Reading a nanobody against the YcfA-like protein of Bacillota, one variant at a time

How does a binder hold a surface that is greasy in one spot and acidic in the next? The site on this YcfA-like protein combines the chain's first residues, Met1 to Gly4, with a nearby helix carrying Asp7, Ile10, Arg11 and Leu14, and with the chain's end, where Lys77, Leu80, Glu81, Thr82 and Glu83 lead to Gly84. A binder has to cover the oily side chains, answer the acidic ones and use the exposed backbone near the end. Here the binder is a nanobody, whose three loops (CDR1, CDR2 and CDR3) do most of the touching. Every structure and every outcome below is a computer prediction, and no experiment stands behind any of them.

The target's sequence: MLLGKWDKLIRDILSENKNLRFDDLSKALIKMGYKEYQPKSGGSHYTYRKEKCMPITLPKQQPMNKAYIELVSNAVKQYLETEG

The starting nanobody's sequence: QVQLQESGGGLVQAGGSLRLSCAASGGTSSILHMGWFRQAPGKEREFVAASHWRVDFTYYADSVRGRFTISRDNAKNTVYLEMNSLKPEDTAVYYCAARVRPKGRVSSTSAYDFWGQGTQVTVSS

A model of the two together, with the target as the first chain:
């Protein structure tokens, strides 16, 4: 793993940086152990699931709506308390 | 091996303030969190506060939230605990601890691999 990339991503997500993209949020969820599920036919929303965690659904959109950034930020906070 | 040295303990009157410091040396690049715990006579060591080492994310026990502030200075490999509005029940030996592996919760003593020797804080009425 390249040093510092994960730390920067966490920092951006916790600050709810408005320039975060779908790929940034997806990458963070996957690294935290969520499994990605593609949208059903015609849909645009990806679902992320992890045991004992509420599922998180993200649309592939730009700019990313702040509400989705907040959902991932909460997941990061929980992860940092226990695993990270 | 991470080595931790606390300083700043002492005697203070209720309502007063005190600032603790903990300097880390050795394999500090492996640190995930730095934390403060305390132990009063006859009691188990209990969580006070912790800071994530790389990002601005902090954790507090309910009993100290709003009164204590943890901060870090990565350039000096040091964490601080600013204690305000001190109460006699805050009297304890305060221990600095370093978490270097992702095990357990940040508020659990078992999550921390390295410990300082402690500094006494005594709050008189």
């Amino acid at each position: 793993m390249l040093l510092g990339k994960w730390d920067k991503l966490i920092r951006d997500i916790l600050s709810e940086n408005k320039n975060l993209r779908f790929d940034d949020l997806s990458k963070a969820l996957i690294k935290m152990g969520y499994k990605e599920y593609q949208p059903k036919s015609g849909g645009s929303h990806y679902t992320y699931r992890k045991e004992k965690c509420m599922p998180i659904t993200l649309p592939k959109q730009q700019p990313m709506n702040k509400a989705y950034i907040e959902l991932v930020s909460n997941a990061v906070k929980q992860y940092l308390e226990t695993e990270g | 091996q991470v080595q931790l040295q606390e300083s700043g303990g002492g005697l203070v009157q209720a309502g007063g303030s005190l600032r603790l410091s903990c300097a880390a040396s050795g394999g500090t690049s492996s640190i995930l969190h730095m934390g403060w715990f305390r132990q009063a006579p006859g009691k188990e060591r209990e969580f006070v506060a912790a800071s994530h080492w790389r990002v601005d994310f902090t954790y507090y026990a309910d009993s100290v939230r709003g009164r204590f502030t943890i901060s870090r200075d990565n350039a000096k490999n040091t964490v601080y605990l600013e204690m305000n509005s001190l109460k006699p029940e805050d009297t304890a030996v305060y221990y600095c601890a370093a978490r270097v592996r992702p095990k357990g919760r940040v508020s659990s003593t078992s999550a921390y691999d390295f410990w300082g020797q402690g500094t006494q804080v005594t709050v008189s009425s």

Both chains are numbered sequentially from their first residue. The modelling finds no trustworthy placement for the starting nanobody, so its early contacts are tentative. Each variant is compared with the best design so far.

1. The edit is V55D, in CDR2 of the binder. Val55 is a small, oily residue with no reliably modelled contact at this stage. If V55D were the only difference from the best design so far, would binding remain the same? Result: No, it is predicted to decrease. Asp55 has no dependable placement either, so the contacts cannot explain the drop. The starting design remains the best so far.

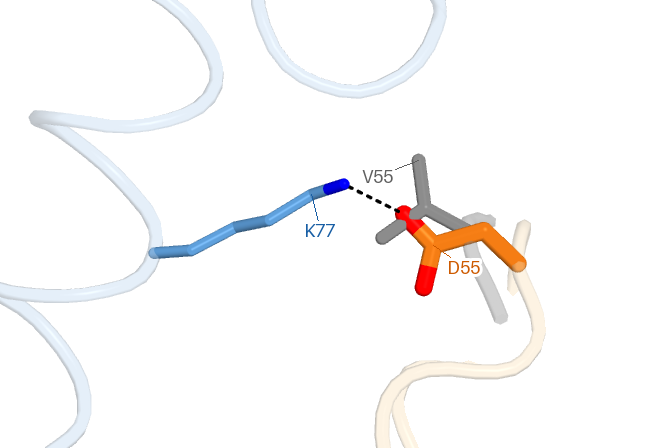
Close-up of V55D near the target's Lys77, with the old side chain in gray, the new one in orange and the target's residue in blue. Only one of the repeated predictions is pictured each time, with dashes for its possible hydrogen bonds; the text follows the consensus of the predictions, so the two can differ.

2. The edit is Y59A, near the end of CDR2. Tyr59 is a large aromatic residue, again without a reliable contact in the model. Could I trouble you to assess whether Y59A turns this binder into a better or a worse binder? Result: A better binder, by prediction. Ala59 itself holds nothing steadily, so the gain does not come from a new contact of its own. Perhaps removing the bulk lets the rest of the binder settle. Y59A is carried forward.

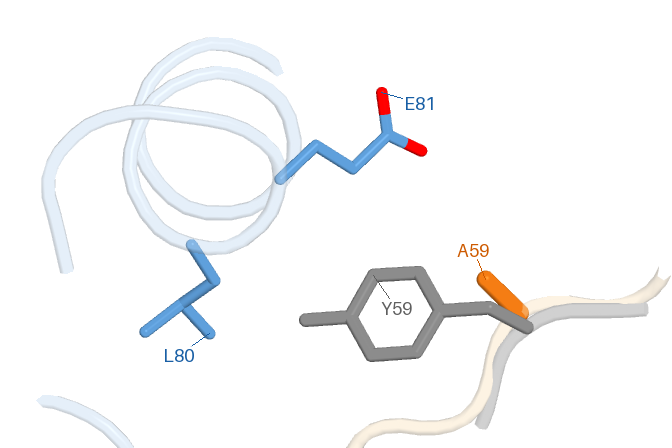
Close-up of Y59A beside the target's Leu80 and Glu81.

3. Three edits come together: D56E in CDR2, with R99E and R105Q in CDR3. In the best design so far, Asp56 only grazes the target's Leu14, Arg99 hydrogen-bonds to the backbone of Thr82, and Arg105 rests against Thr82. Do D56E, R99E and R105Q together do anything to binding at all? Result: Yes, they are predicted to weaken it greatly. None of the three new residues has a reliable placement. The set removes two positive charges next to an acidic chain end, a likely handicap, but the share of each edit is unknown. The Y59A design stays in the lead.

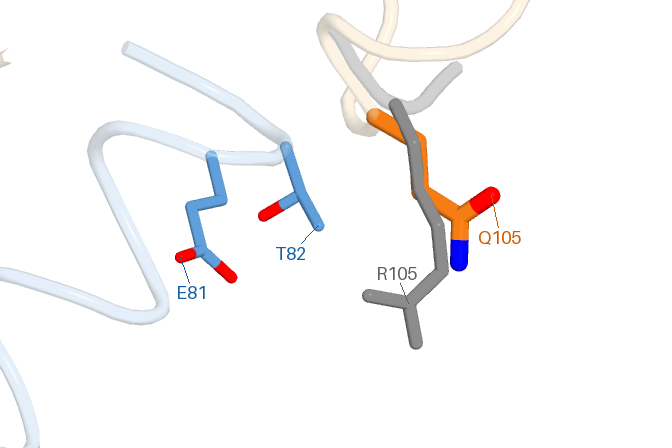
Close-up of R105Q beside the target's Glu81 and Thr82.

4. The edit is H33W, in CDR1. His33 hydrogen-bonds to the backbone of the target's Leu80. Would the H33W variant be a stronger or a weaker candidate for binding the target? Result: Stronger, it seems, and by a large predicted margin. Trp33 keeps the bond to Leu80's backbone, adds one to Gly84's, and lies against Leu80 and Glu81. Around it, Leu32 now meets Gly84, His52 meets Leu80, and Arg99 gains a bond to Gly84's backbone. The likely reason is that tryptophan offers a broad aromatic face to oily Leu80 and can still hydrogen-bond. H33W is carried forward.

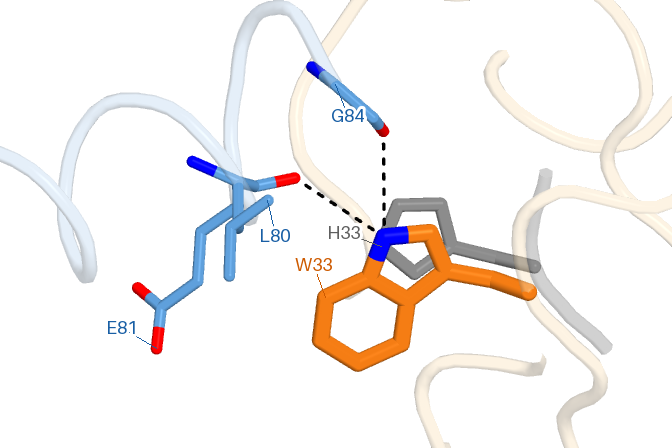
Close-up of H33W beside the target's Leu80, Glu81 and Gly84.

5. Three edits arrive at once: R54Q and F57P in CDR2, and R99K in CDR3. Arg54 forms a salt bridge with the target's Asp7 and also touches Met1. Phe57 covers Leu14, Lys77, Leu80 and Glu81. Arg99 bonds to the backbone of Thr82 and Gly84. In a hypothetical where the best design so far acquires all three, which direction would binding move? Result: Downward, most likely, and a long way. No reliable placement survives for the new residues. Glutamine cannot replace arginine's charge opposite Asp7, and proline lacks phenylalanine's aromatic ring, so either loss could contribute; the trial does not separate them. The H33W design stays the best.

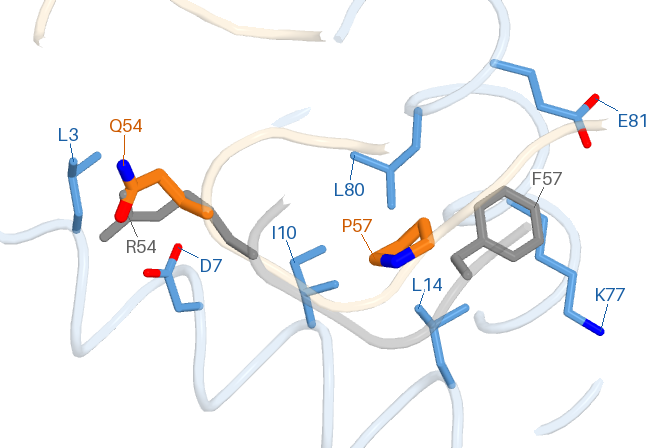
Close-up of R54Q and F57P, with the target's Leu3, Asp7, Ile10, Leu14, Lys77, Leu80 and Glu81.

6. The edits are W33G in CDR1, R54K in CDR2 and K103W in CDR3. Trp33 lies on Leu80 and Glu81 and bonds to the backbone of Leu80 and Gly84. Arg54 pairs with Asp7 and touches Met1, while Lys103 has only a passing contact with Thr82. If the variant with W33G, R54K and K103W were made, would it lose grip on the target? Result: Yes, its grip is expected to loosen severely. All three positions lose their dependable placement. Glycine has no side chain to replace tryptophan's, which probably matters, though the other edits may share the blame. The best design is unchanged.

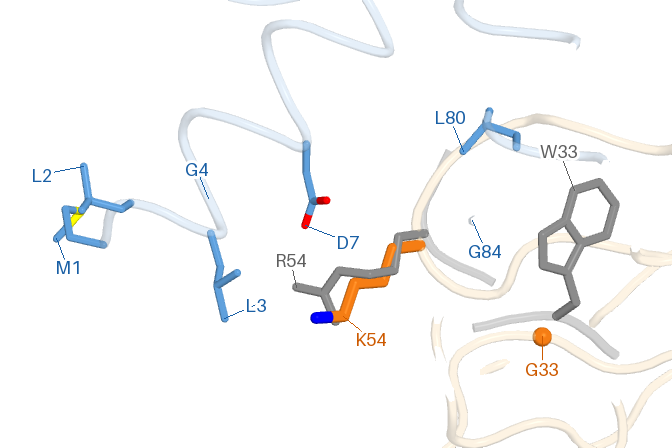
Close-up of W33G and R54K, with the target's Met1, Leu2, Leu3, Gly4, Asp7, Leu80 and Gly84.

7. The edits are F57Q in CDR2, with K103Q and R105Y in CDR3. Phe57 spans Leu14, Lys77, Leu80 and Glu81; Lys103 brushes Thr82; Arg105 forms a salt bridge with Glu81 and rests on Thr82. If these edits were the only differences from the best design so far, would binding remain the same? Result: No, it is predicted to decrease sharply. Gln57 keeps only Leu80, Gln103 still brushes Thr82, and Tyr105 keeps Thr82 but not the salt bridge. Elsewhere, Val55 loses Asp7 and Asn74 loses Met1, while Arg99 exchanges Gly84's backbone for Glu81's and Arg54's backbone bonds to Arg11. Lost aromatic cover and lost charge pairing are both plausible causes. The best design stands.

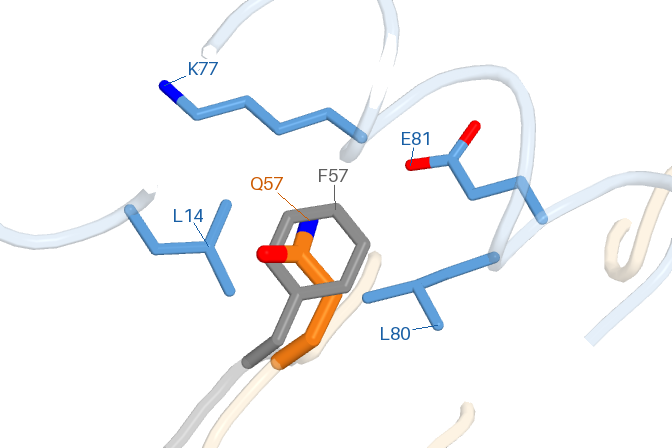
Close-up of F57Q, with the target's Leu14, Lys77, Leu80 and Glu81.

8. The edit is G104I, in CDR3. Gly104 has no side chain and makes only faint contact with the target's Glu81 and Thr82. Could I trouble you to assess whether G104I turns this binder into a better or a worse binder? Result: A much worse binder, by prediction. Ile104 touches the same two residues just as faintly. The losses lie elsewhere: Leu32 leaves Gly84, Trp33 leaves Glu81, and Arg99 drops its bond to Gly84's backbone. Isoleucine's bulk probably disturbs how the loops sit. The H33W design is kept.

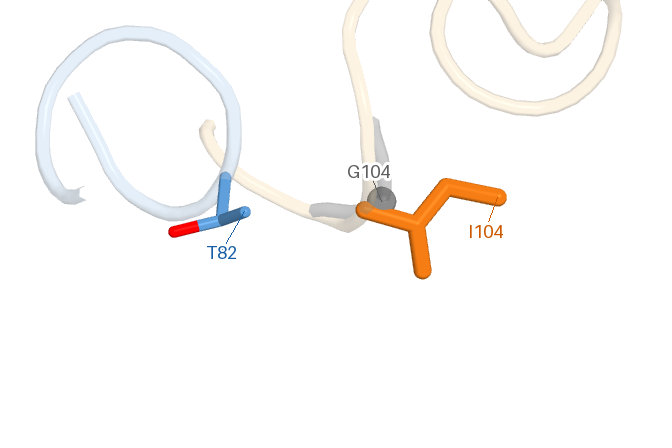
Close-up of G104I beside the target's Thr82.

9. The edits are W33Y in CDR1, with P102L and V106P in CDR3. Trp33 lies on Leu80 and Glu81 and bonds to the backbone of Leu80 and Gly84. Pro102 sits on Glu83. Val106 touches Glu81 and shares a backbone-to-backbone hydrogen bond with it. Do W33Y, P102L and V106P together do anything to binding at all? Result: Yes, they are predicted to weaken it greatly. Tyr33 keeps both backbone bonds but now rests on Gly84 alone, Leu102 moves to Gly84, and Pro106 touches Leu80 and Glu81 without the backbone bond. Leu32, His52 and Arg99 also lose contacts. Tyrosine's smaller ring may cover Leu80 less well, but no single edit can be blamed. The best design is unchanged.

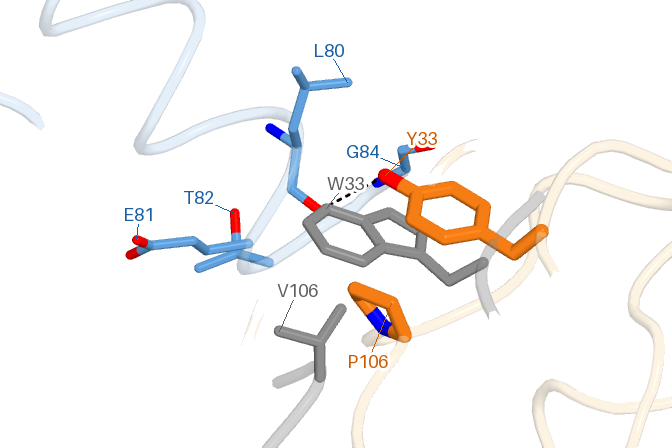
Close-up of W33Y and V106P, with the target's Leu80, Glu81, Thr82 and Gly84.

10. The edit is L32I, in CDR1. Leu32 rests against the target's Gly84. Would the L32I variant be a stronger or a weaker candidate for binding the target? Result: Neither; it seems equivalent by prediction. Ile32 meets Gly84 more lightly, and His52 loses its contact with Leu80. The two side chains are equally oily and similar in size, which fits the flat outcome. The H33W design remains the reference.

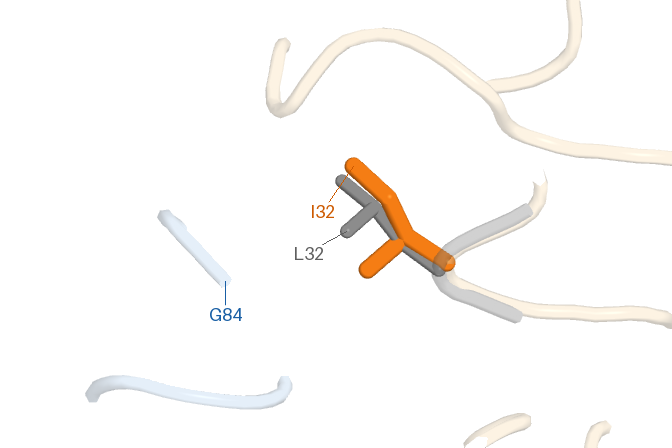
Close-up of L32I beside the target's Gly84.

11. The edit is R99V, in CDR3. Arg99 hydrogen-bonds to the backbone of the target's Thr82 and Gly84. In a hypothetical where the best design so far acquires R99V, which direction would binding move? Result: Downward, most likely. Val99 holds nothing steadily. His52 gains a bond to Gly84's backbone, but Trp33 loses its own there and Leu32 leaves Gly84. Valine's side chain cannot hydrogen-bond, so it cannot stand in for arginine. The best design is kept.

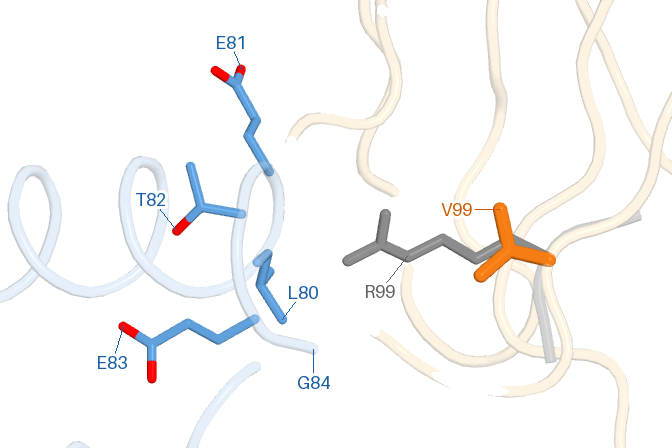
Close-up of R99V, with the target's Leu80, Glu81, Thr82, Glu83 and Gly84.

12. The edits are V55R in CDR2, with K103Y and V106R in CDR3. Val55 rests on Asp7 and Ile10, Lys103 brushes Thr82, and Val106 touches Glu81 and shares the backbone bond with it. If the variant with all three were made, would it lose grip on the target? Result: Yes, its grip is expected to loosen severely. None of the new residues is reliably placed. A charged side chain at 55 may suit the oily surface of Ile10 poorly, but the edits cannot be told apart here. The best design stands.

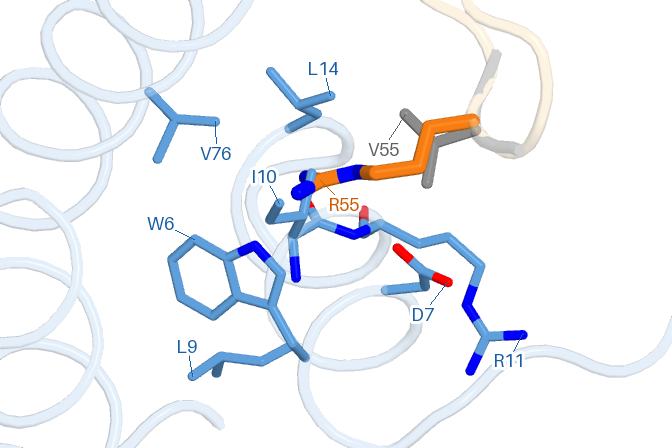
Close-up of V55R, with the target's Trp6, Asp7, Leu9, Ile10, Arg11, Leu14 and Val76.

13. The edits are F57Y and A59L in CDR2, with S108T in CDR3. Phe57 covers Leu14, Lys77, Leu80 and Glu81, Ala59 grazes Glu81, and Ser108 has no steady contact. If these edits were the only differences from the best design so far, would binding remain the same? Result: No, it is predicted to increase. Tyr57 still covers Lys77, Leu80 and Glu81, and adds a hydrogen bond to Glu81, though it gives up Leu14. Leu59 now rests on Glu81, Thr108 stays out of steady contact, and Trp33 leaves Glu81. Tyrosine's hydroxyl, which phenylalanine lacks, is a plausible help, but the credit cannot be divided. All three edits are carried forward.

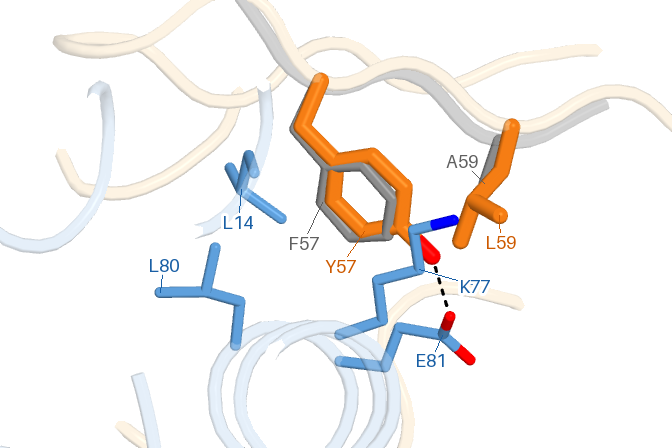
Close-up of F57Y and A59L, with the target's Leu14, Lys77, Leu80 and Glu81.

14. The edits are H52W and R54V in CDR2, with R105L in CDR3. His52 rests on Leu80, Arg54 pairs with Asp7 and touches Met1, and Arg105 forms a salt bridge with Glu81. Could I trouble you to assess whether the three together turn this binder into a better or a worse binder? Result: A worse binder, by prediction. Trp52 touches both Leu80 and Gly84, Val54 keeps a contact with Asp7, and Leu105 one with Glu81. Trp33 regains Glu81 but loses its bond to Gly84's backbone; Tyr57 reaches Leu14, and Val55 trades Ile10 for Arg11. The loss of two salt bridges probably outweighs the added contacts. The design from variant 13 remains the best.

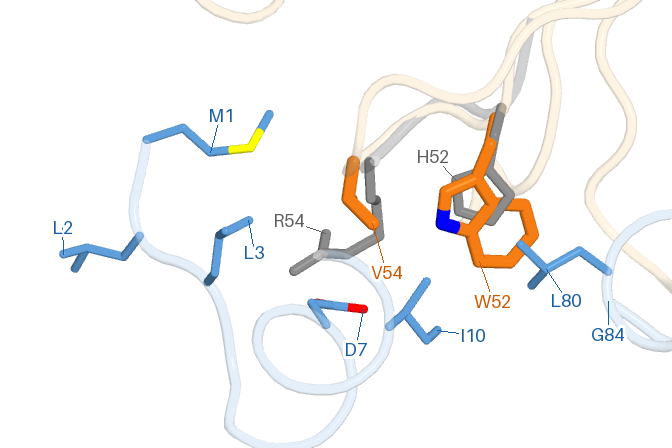
Close-up of H52W and R54V, with the target's Met1, Leu2, Leu3, Asp7, Ile10, Leu80 and Gly84.

15. The edit is R99T, in CDR3. Arg99 bonds to the backbone of Thr82 and Gly84. Does R99T do anything to binding at all? Result: Yes, it is predicted to weaken it. Thr99 finds no steady partner, and Pro102 leaves Gly84, although His52 gains a bond to Gly84's backbone. Threonine can hydrogen-bond, but it is probably too short to reach as arginine does. The best design is unchanged.

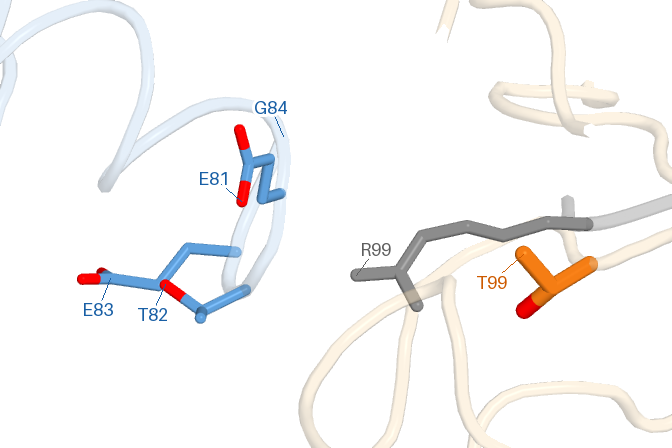
Close-up of R99T, with the target's Glu81, Thr82, Glu83 and Gly84.

16. The edit is V106P, in CDR3. Val106 touches Glu81 and joins it through a backbone-to-backbone hydrogen bond. Would the V106P variant be a stronger or a weaker candidate for binding the target? Result: Weaker, it seems, by prediction. Pro106 still touches Glu81, but the backbone bond is gone. Trp33 regains Glu81, while Arg99 swaps Gly84's backbone for Glu81's and Pro102 leaves Gly84. Proline's backbone has less capacity to hydrogen-bond, which is the likely cause. The design from variant 13 is kept.

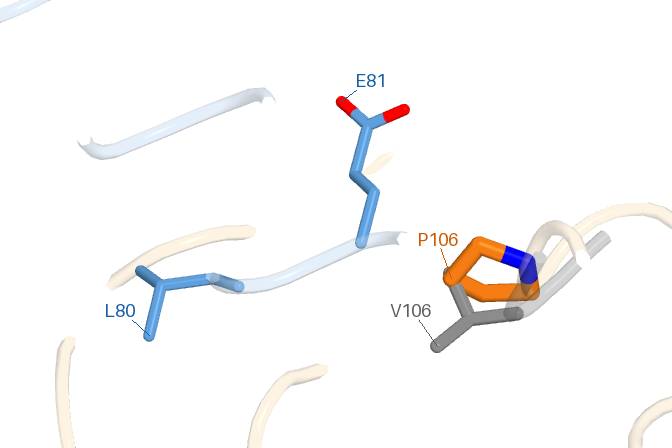
Close-up of V106P beside the target's Leu80 and Glu81.

The best design overall is therefore the one from variant 13. It differs from the start by H33W, F57Y, Y59L and S108T, and is predicted to be far better, with a confidently modelled interface.

The final nanobody's sequence: QVQLQESGGGLVQAGGSLRLSCAASGGTSSILWMGWFRQAPGKEREFVAASHWRVDYTLYADSVRGRFTISRDNAKNTVYLEMNSLKPEDTAVYYCAARVRPKGRVSTTSAYDFWGQGTQVTVSS

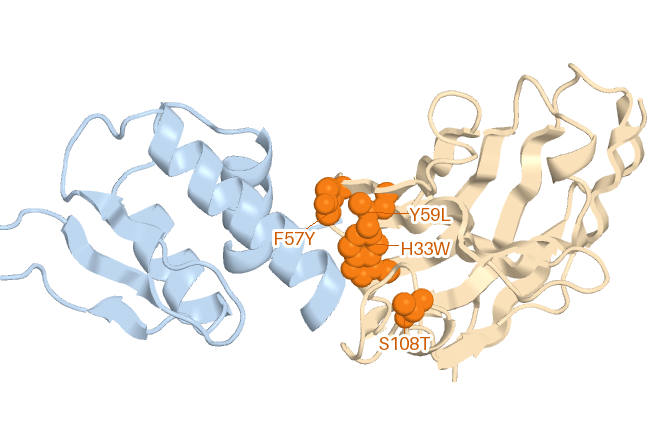
The whole final complex, with the target in pale blue, the binder in pale orange and the side chains that differ from the start as orange spheres.

What, then, does this target want from a binder? The predictions favor a broad aromatic residue at 33, where tryptophan covers Leu80 and bonds to nearby backbone; glycine and tyrosine appear there only in losing combinations. They favor an aromatic at 57 too, with tyrosine in the best design and proline and glutamine only in sets that fail.

The clearest single-edit lesson is at 99: arginine reaches the backbone of Thr82 and Gly84, and both valine and threonine alone are predicted to be worse. Arginines at 54 and 105 answer Asp7 and Glu81. Every set that replaces either one is predicted to do worse, but always alongside other edits, so their separate worth is uncertain.

At 106, valine keeps a backbone bond to Glu81 that proline loses. At 104, glycine is favored over bulky isoleucine. Valine suits 55, beside Asp7 and Ile10; aspartate there already hurts the starting design, and arginine fails in company. Position 32 accepts leucine or isoleucine alike. At 59, alanine improves on tyrosine and leucine belongs to a winning set, so an oily residue without a ring seems welcome.

What the predictions advise against is giving up positive charge near the acidic residues, adding bulk at 104, or putting proline at 106.